# Tuning a nanobody against a helix-turn-helix protein

The surface this nanobody covers is made of two helical stretches, a short strand and the loops beside them. It belongs to a helix-turn-helix domain-containing protein from Comamonadaceae, and the sequence shown may be one domain of that protein.

Target: MSTTDTLKNRLDLSRLVELDCQLREFAVLRNSPAPRSGWIKAVRLALGMTAPALARRINISPQGLRQLEQSEVDGSISLNTLSRIAAGLDCEVRYVLIPRTSLVDQLLNRFLESGKASLVSESHTMRSGSGSGDNVVTLAALLEQRDLRSLW

Starting nanobody: QVQLVESGGGLVQAGDSLTLSCAASGRTSSIYANGWFRQHPGKEREFVASIFWSSGSTYYADSVKGRFTISRDDVKNMVYLQMNSLKPEDTAVYYCAALVLDDGSGTFTARLYWGQGTQVTVSS

The predicted pose of the binder on its target:
Amino acid sequence: MSTTDTLKNRLDLSRLVELDCQLREFAVLRNSPAPRSGWIKAVRLALGMTAPALARRINISPQGLRQLEQSEVDGSISLNTLSRIAAGLDCEVRYVLIPRTSLVDQLLNRFLESGKASLVSESHTMRSGSGSGDNVVTLAALLEQRDLRSLW
Amino acid sequence: QVQLVESGGGLVQAGDSLTLSCAASGRTSSIYANGWFRQHPGKEREFVASIFWSSGSTYYADSVKGRFTISRDDVKNMVYLQMNSLKPEDTAVYYCAALVLDDGSGTFTARLYWGQGTQVTVSS
């Protein structure tokens, strides 16, 4: 494996680690599921808005709004439409993909799943001999011989 | 420097449950992850399940998801595969695997160690 391939793999890993850290920050959202009635209805009721009141603010019929509230609950509403309604509530829509484990662990399992993880690599300069539990260092060592795309 | 010994295989009927065990000895503190693989007659070895020691993350092949559970006992250095709702197509030799890390002087190695396998036969 060339030095250029190793540097590319390290750059890809930096982006992965940063993203994984960011997504871990949002993992607490698993403990706060959406209301059963959906966010549109929950927020407007908390503000004291009737369906006709919100419908007027976004220039649609009250029946249309109630249909969109049901579409949110059903998961059929588009993000664009949900964002337009949220603006009428002075809210913005944000979303995140939350890994069931972590992105790093997913890649490590692709190596294990292949049954071919037998590598010798140069370690980064580390003062301690203990590398166990450092998933990023482990992944870097396993990828010195191939890029991330080969795992899929 | 890691030795793995599977046990718990045998002949069972469809619908039965069975627990496989994998005992690790040697430099077990260097084990990073454990896996179970199986090999059907005349076919290549295929992945079944894995568990990562640091994170506790587990992974399963689609064919066993919901029926099989991988777990570990850190004190005994044991890894288990609980197999429920067994089907004739689960008949195979099951192998325990360990991904072992060694961060020797200036060199980092990752190596898979394998057990000898244990036969599981599921009759209809």

All structures and binding outcomes here are computed estimates, and none has been measured. Residues are numbered sequentially along each chain, without an antibody numbering scheme.

At the start, the binder's CDR2 loop lies against the target helix bearing D105 and N109. Its CDR3 loop pairs backbone to backbone with target A117, L119 and S121, and reaches the other helix at T138 and A141. Every substitution is made in the binder, on the best design so far.

## Round 1

Q: After G106->S in CDR3, does the binder hold the target more or less tightly?

A: Less tightly, by prediction. The glycine only grazes target S121, E122 and S123, yet with serine no reliable bound arrangement emerges. Such light contacts explain little, but the loop may need a backbone shape that glycine adopts more easily. The starting design stays.

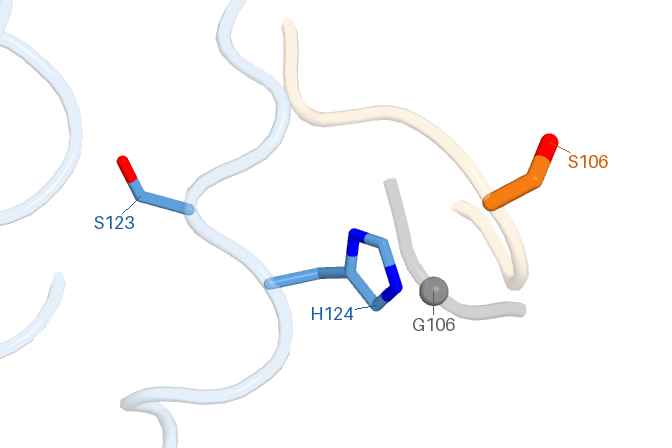
G106->S near target S123 and H124, with the old side chain in gray, the new one in orange and target residues in blue. Here and below, any dashes link polar atoms that lie close in one sampled model; the description keeps to bonds found in a majority of the models.

## Round 2

Q: Does binding get worse or better with R111->K in CDR3?

A: Neither, as modelled. Arginine brushes target A117 and S118, while lysine keeps the positive charge and rests against S118. Elsewhere, packing increases, but hydrogen bonds from binder Y32 to target N135 and from binder Y59 to the backbone of target D105 disappear. These changes may offset one another, and the substitution is not kept.

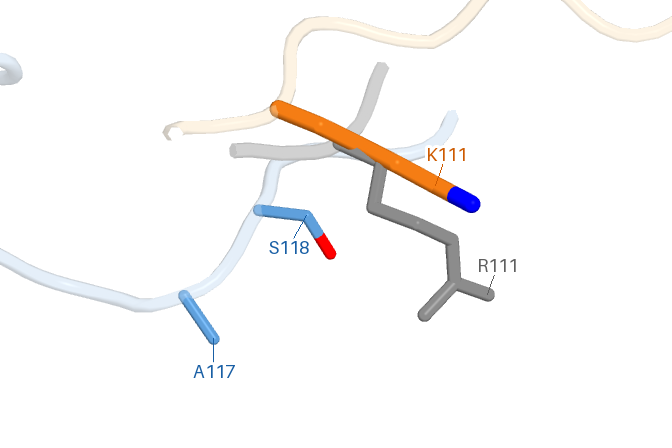
R111->K beside target A117 and S118.

## Round 3

Q: Is S50->G + R111->K, changing CDR2 and CDR3, a stronger binder?

A: No, it is predicted to be much weaker. Binder S50 hydrogen-bonds to target N109, glycine has no side chain to do so, and the variant cannot be placed with confidence. Since R111->K alone is about neutral, suspicion falls on S50->G, though the two could interact. Both are dropped.

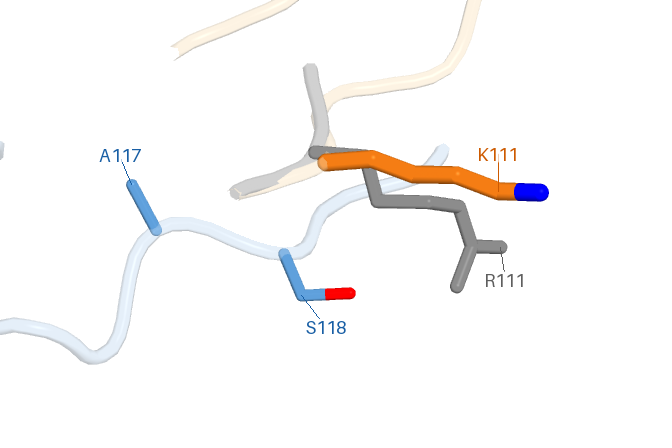
R111->K overlaid on the earlier design's pose, beside target A117 and S118.

## Round 4

Q: Does T107->P in CDR3 cost us anything in binding?

A: No real cost; predicted binding holds. Threonine skims target V120 and S121, whereas the proline ring packs against V120. Binder F37 gains contact with target L112, and binder Y32 loses its hydrogen bond to target N135. The loop seems to tolerate a rigid residue here, but with no clear gain, threonine stays.

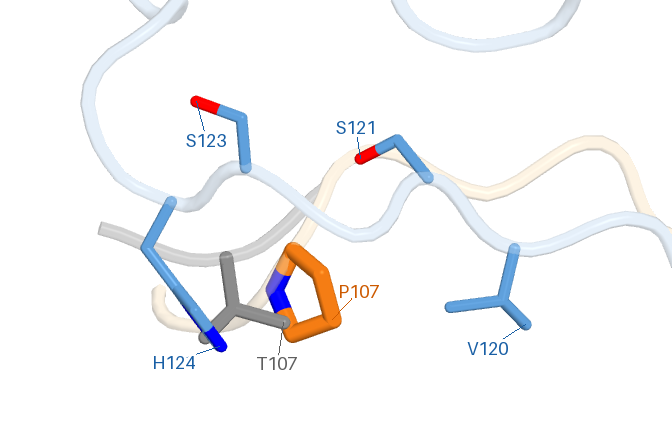
T107->P with target V120, S121, S123 and H124.

## Round 5

Q: How is binding affected by S57->R in CDR2?

A: Very negatively, in the prediction. The small serine fits against target T101 and D105 and hydrogen-bonds to D105. Arginine could in principle pair with that aspartate, but no convincing complex forms. Its long side chain probably cannot fit where the hydroxyl sits, and serine is retained.

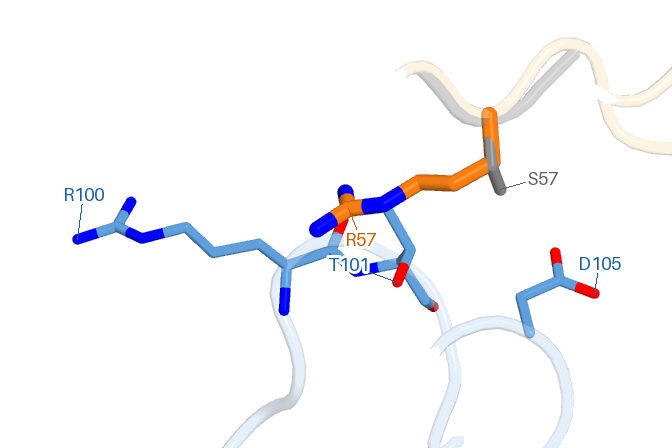
S57->R overlaid on the earlier design's pose, near target R100, T101 and D105.

## Round 6

Q: After Y59->H in CDR2, does the binder grip more or less firmly?

A: Far less firmly, as computed. Tyrosine lies across target T101, D105, Q106 and N109, with hydrogen bonds to T101 and the backbones of D105 and Q106. With histidine, the binder's placement becomes uncertain. A smaller, more polar ring may cover this stretch of helix poorly, and the substitution is discarded.

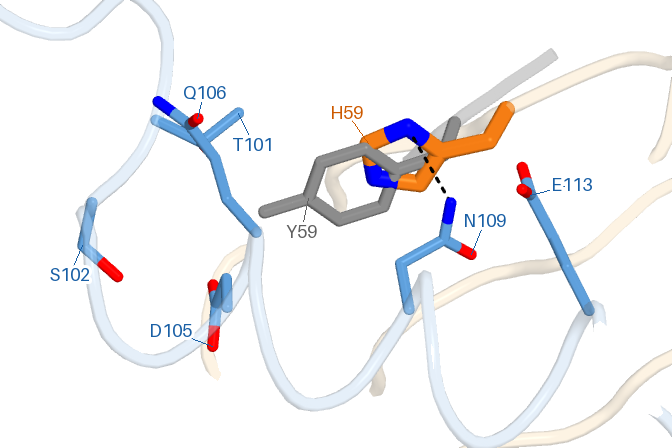
Y59->H with target T101, D105, Q106 and N109.

## Round 7

Q: Does binding get worse or better with Y32->G + S57->L, in CDR1 and CDR2?

A: Much worse, by prediction. Binder Y32 touches target L108, N135 and T138 and hydrogen-bonds to N135, while binder S57 bonds to target D105. Glycine removes the ring, leucine replaces a hydroxyl with nonpolar bulk, and no dependable complex results. Either change or both could be responsible, and neither is kept.

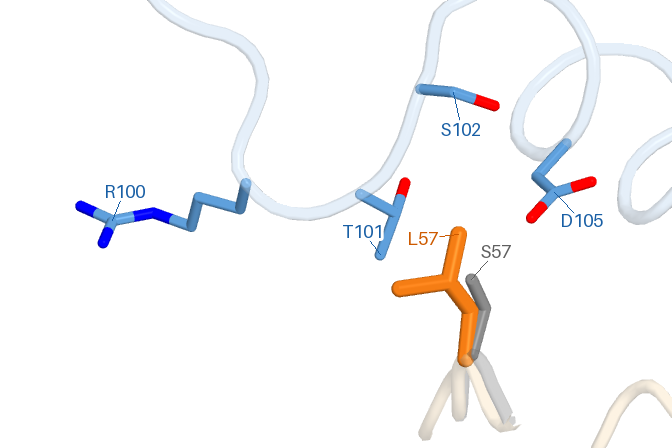
S57->L overlaid on the earlier design's pose, near target R100, T101, S102 and D105.

## Round 8

Q: Is the L101->K variant, altered in CDR3, a stronger binder?

A: Yes, it is predicted to be stronger. Leucine rests on target T138, while lysine reaches target D134 and forms a salt bridge. Binder Y32 gives up target L108 and N135 and hydrogen-bonds to T138 instead, and binder framework residue W114 gains contact with target G115.

The new charge pair plausibly drives the gain, perhaps helped by these rearrangements. This becomes the best design so far.

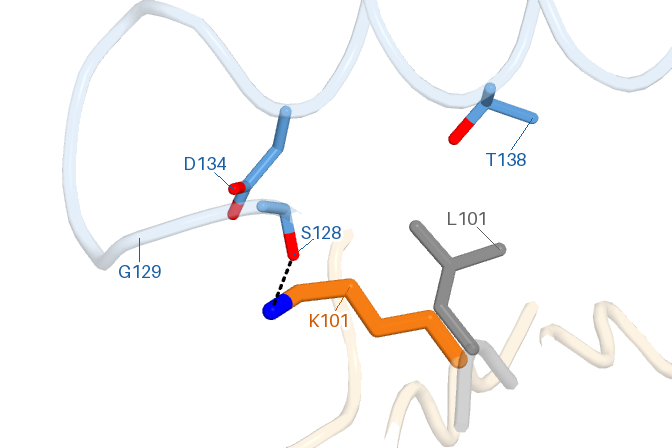
L101->K with target S128, G129, D134 and T138.

## Round 9

Q: Does S54->E in CDR2 cost us anything in binding?

A: No, it gains predicted binding. Serine has no consistent contact with the target, and glutamate only just reaches target G133 and D134. The contacts do not explain the gain, particularly as D134 is also negatively charged. S54->E is carried forward alongside L101->K.

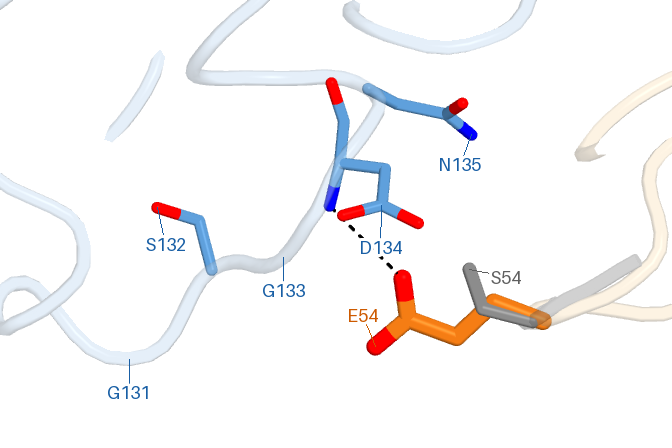
S54->E near target G131, S132, G133, D134 and N135.

## Round 10

Q: How is binding affected by G106->S now that the binder carries E54 and K101?

A: Very negatively, as modelled. Glycine lightly touches target S121 and E122, whereas serine makes no lasting contact and the binder shifts on the target. Binder F37, S50 and F108 lose their packing against target E113, L112 and L119, respectively. As in round 1, the loop may depend on glycine's backbone freedom, and G106 stays.

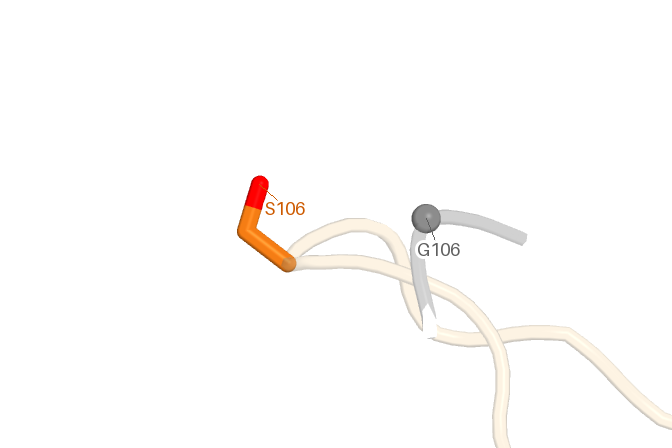
G106->S with the old binder overlaid on the new pose and no target residue near enough to draw.

## Round 11

Q: After G106->R + T107->V in CDR3, is the target held more or less tightly?

A: Far less tightly, by prediction. The original pair only skims target V120, S121 and E122, and the variant has no trustworthy placement. Losing glycine is a plausible cause given rounds 1 and 10, but valine's share cannot be separated out. Both substitutions are dropped.

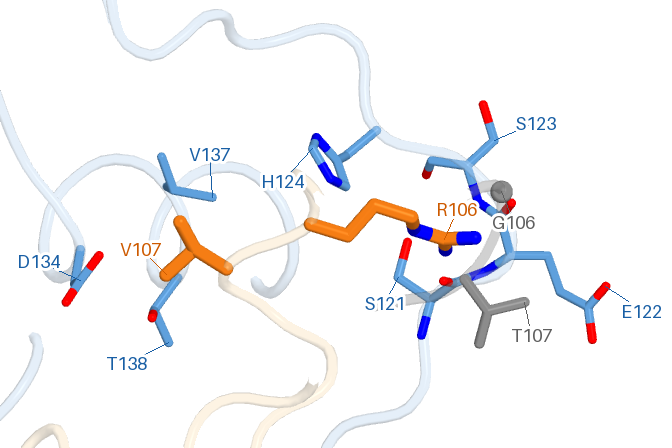
G106->R + T107->V overlaid on the earlier design's pose, with target S121 to H124, D134, V137 and T138.

## Round 12

Q: Does binding get worse or better with F108->I in CDR3?

A: Much worse, as computed. Phenylalanine nestles among target L119, V137, T138 and A141, linking the strand to a helix. Isoleucine keeps the backbone hydrogen bond with target S121 but packs against target H124 instead.

Binder F47 and L99 lose target L112, and binder F52 loses target N135, although the binder's own L112 gains contact with target L112. Hydrophobicity alone seems insufficient without the ring's shape and reach, and F108 stays.

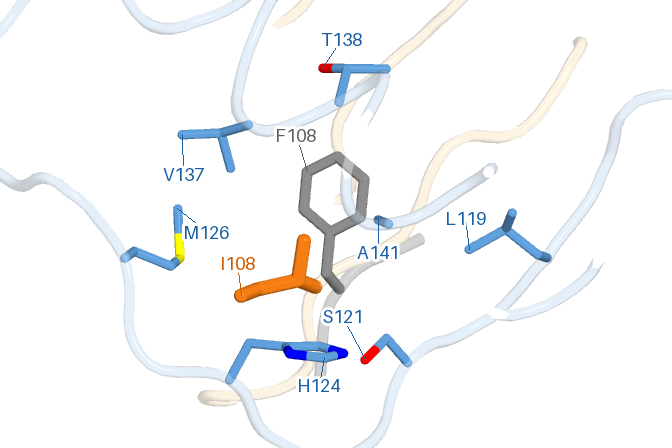
F108->I with target L119, S121, H124, V137, T138 and A141.

## Round 13

Q: Is the F108->Y variant a stronger binder?

A: No, it is expected to be far weaker. Of phenylalanine's packing partners, tyrosine keeps only target V137, and the backbone bond to target S121 goes. Contacts elsewhere change as in round 12. This largely nonpolar patch may have no suitable place for the added hydroxyl, so that the ring is displaced. The substitution is discarded.

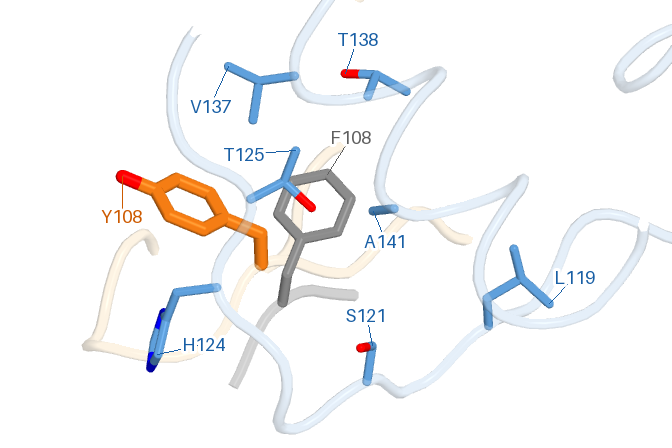
F108->Y with target L119, S121, V137, T138 and A141.

## Round 14

Q: Does F108->N cost us anything in binding?

A: Yes, a great deal of predicted binding is lost. Asparagine merely brushes target S123, M126, V137 and A141, without phenylalanine's packing or its backbone bond to target S121. Binder F47 and S50 also lose target L112, and binder F52 loses target N135. A small polar amide is probably a poor filler for this patch, and phenylalanine remains.

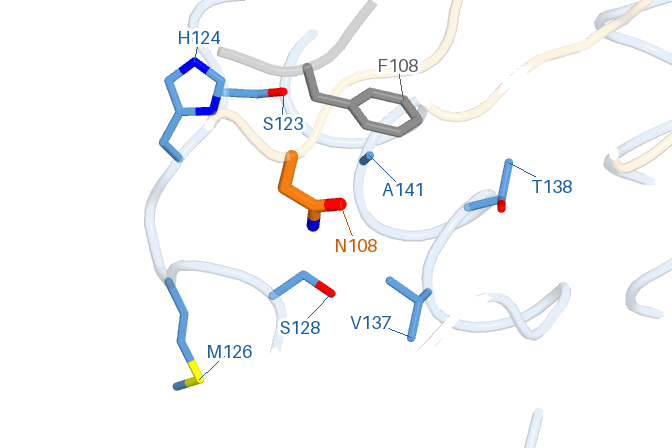
F108->N with target S123, M126, V137, T138 and A141.

## Round 15

Q: How is binding affected by Y59->R + F108->H, in CDR2 and CDR3?

A: Very negatively, by prediction. Binder Y59 covers the helix around target D105 and N109, and binder F108 sits between target L119 and A141. With both replaced by more polar residues, no credible complex emerges. Both packing sites may suffer, but the loss cannot be divided between them. Neither substitution is kept.

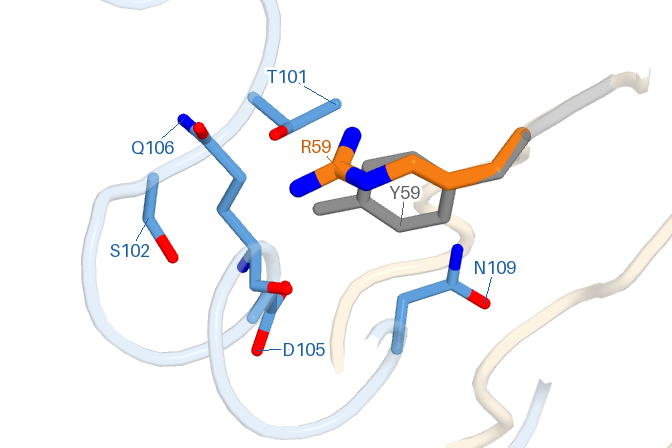
Y59->R overlaid on the earlier design's pose, with target T101, D105, Q106 and N109.

## Round 16

Q: After S50->N + Y59->F in CDR2, does the binder hold on more or less tightly?

A: More tightly, as modelled. Asparagine preserves serine's hydrogen bond to target N109 but gives up its contact with target L112. Phenylalanine still covers target T101, D105, Q106 and N109, without tyrosine's hydrogen bonds to T101 and the Q106 backbone. Binder F52 gains target D105, while binder F47 loses target L112.

This suggests that the ring at binder position 59 matters more than its hydroxyl. Neither substitution is tried alone, so the credit belongs to the pair, and both are kept.

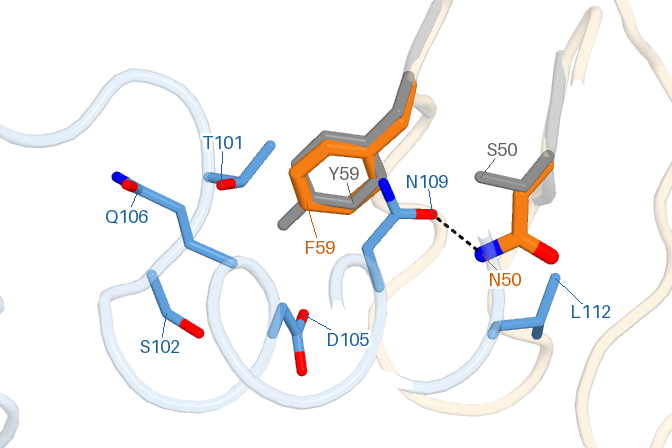
S50->N + Y59->F with target T101, D105, Q106, N109 and L112.

## The resulting design

The best design overall carries S50->N + S54->E + Y59->F + L101->K. It is predicted to bind far better than the starting nanobody, with a confidently modelled interface.

Final nanobody: QVQLVESGGGLVQAGDSLTLSCAASGRTSSIYANGWFRQHPGKEREFVANIFWESGSTFYADSVKGRFTISRDDVKNMVYLQMNSLKPEDTAVYYCAALVKDDGSGTFTARLYWGQGTQVTVSS

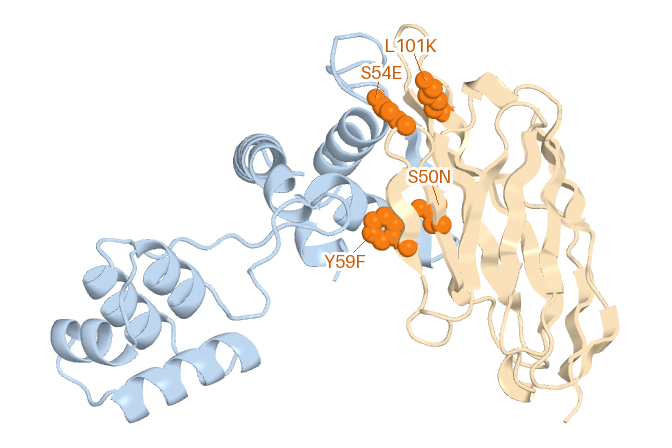
The whole final complex, with the target in pale blue, the binder in pale orange and side chains that differ from the start as orange spheres.

## What this target wants from a binder

In CDR3, the predictions favor phenylalanine at 108, set against target L119, V137, T138 and A141, and lysine at 101, paired with target D134. Binder F108, A110 and L112 hold target S121, L119 and A117 through backbone hydrogen bonds, and glycine is preferred at binder 106 despite its slight contact. Binder D103 also forms a salt bridge with target R127 in the final model, though no round tests it.

In CDR2, they favor a six-membered aromatic ring at 59, a small hydrogen-bonding serine at 57 facing target D105, and a polar side chain at 50 that can bond to target N109. Binder N50 and F59 are supported as a pair, and E54 helps for reasons the contacts leave open.

The predictions argue against replacing binder G106 or F108, even with close relatives, against bulk at 57 and histidine at 59, and probably against removing the side chain at 50. Proline at binder 107 and lysine at 111 are tolerated but bring no predicted gain.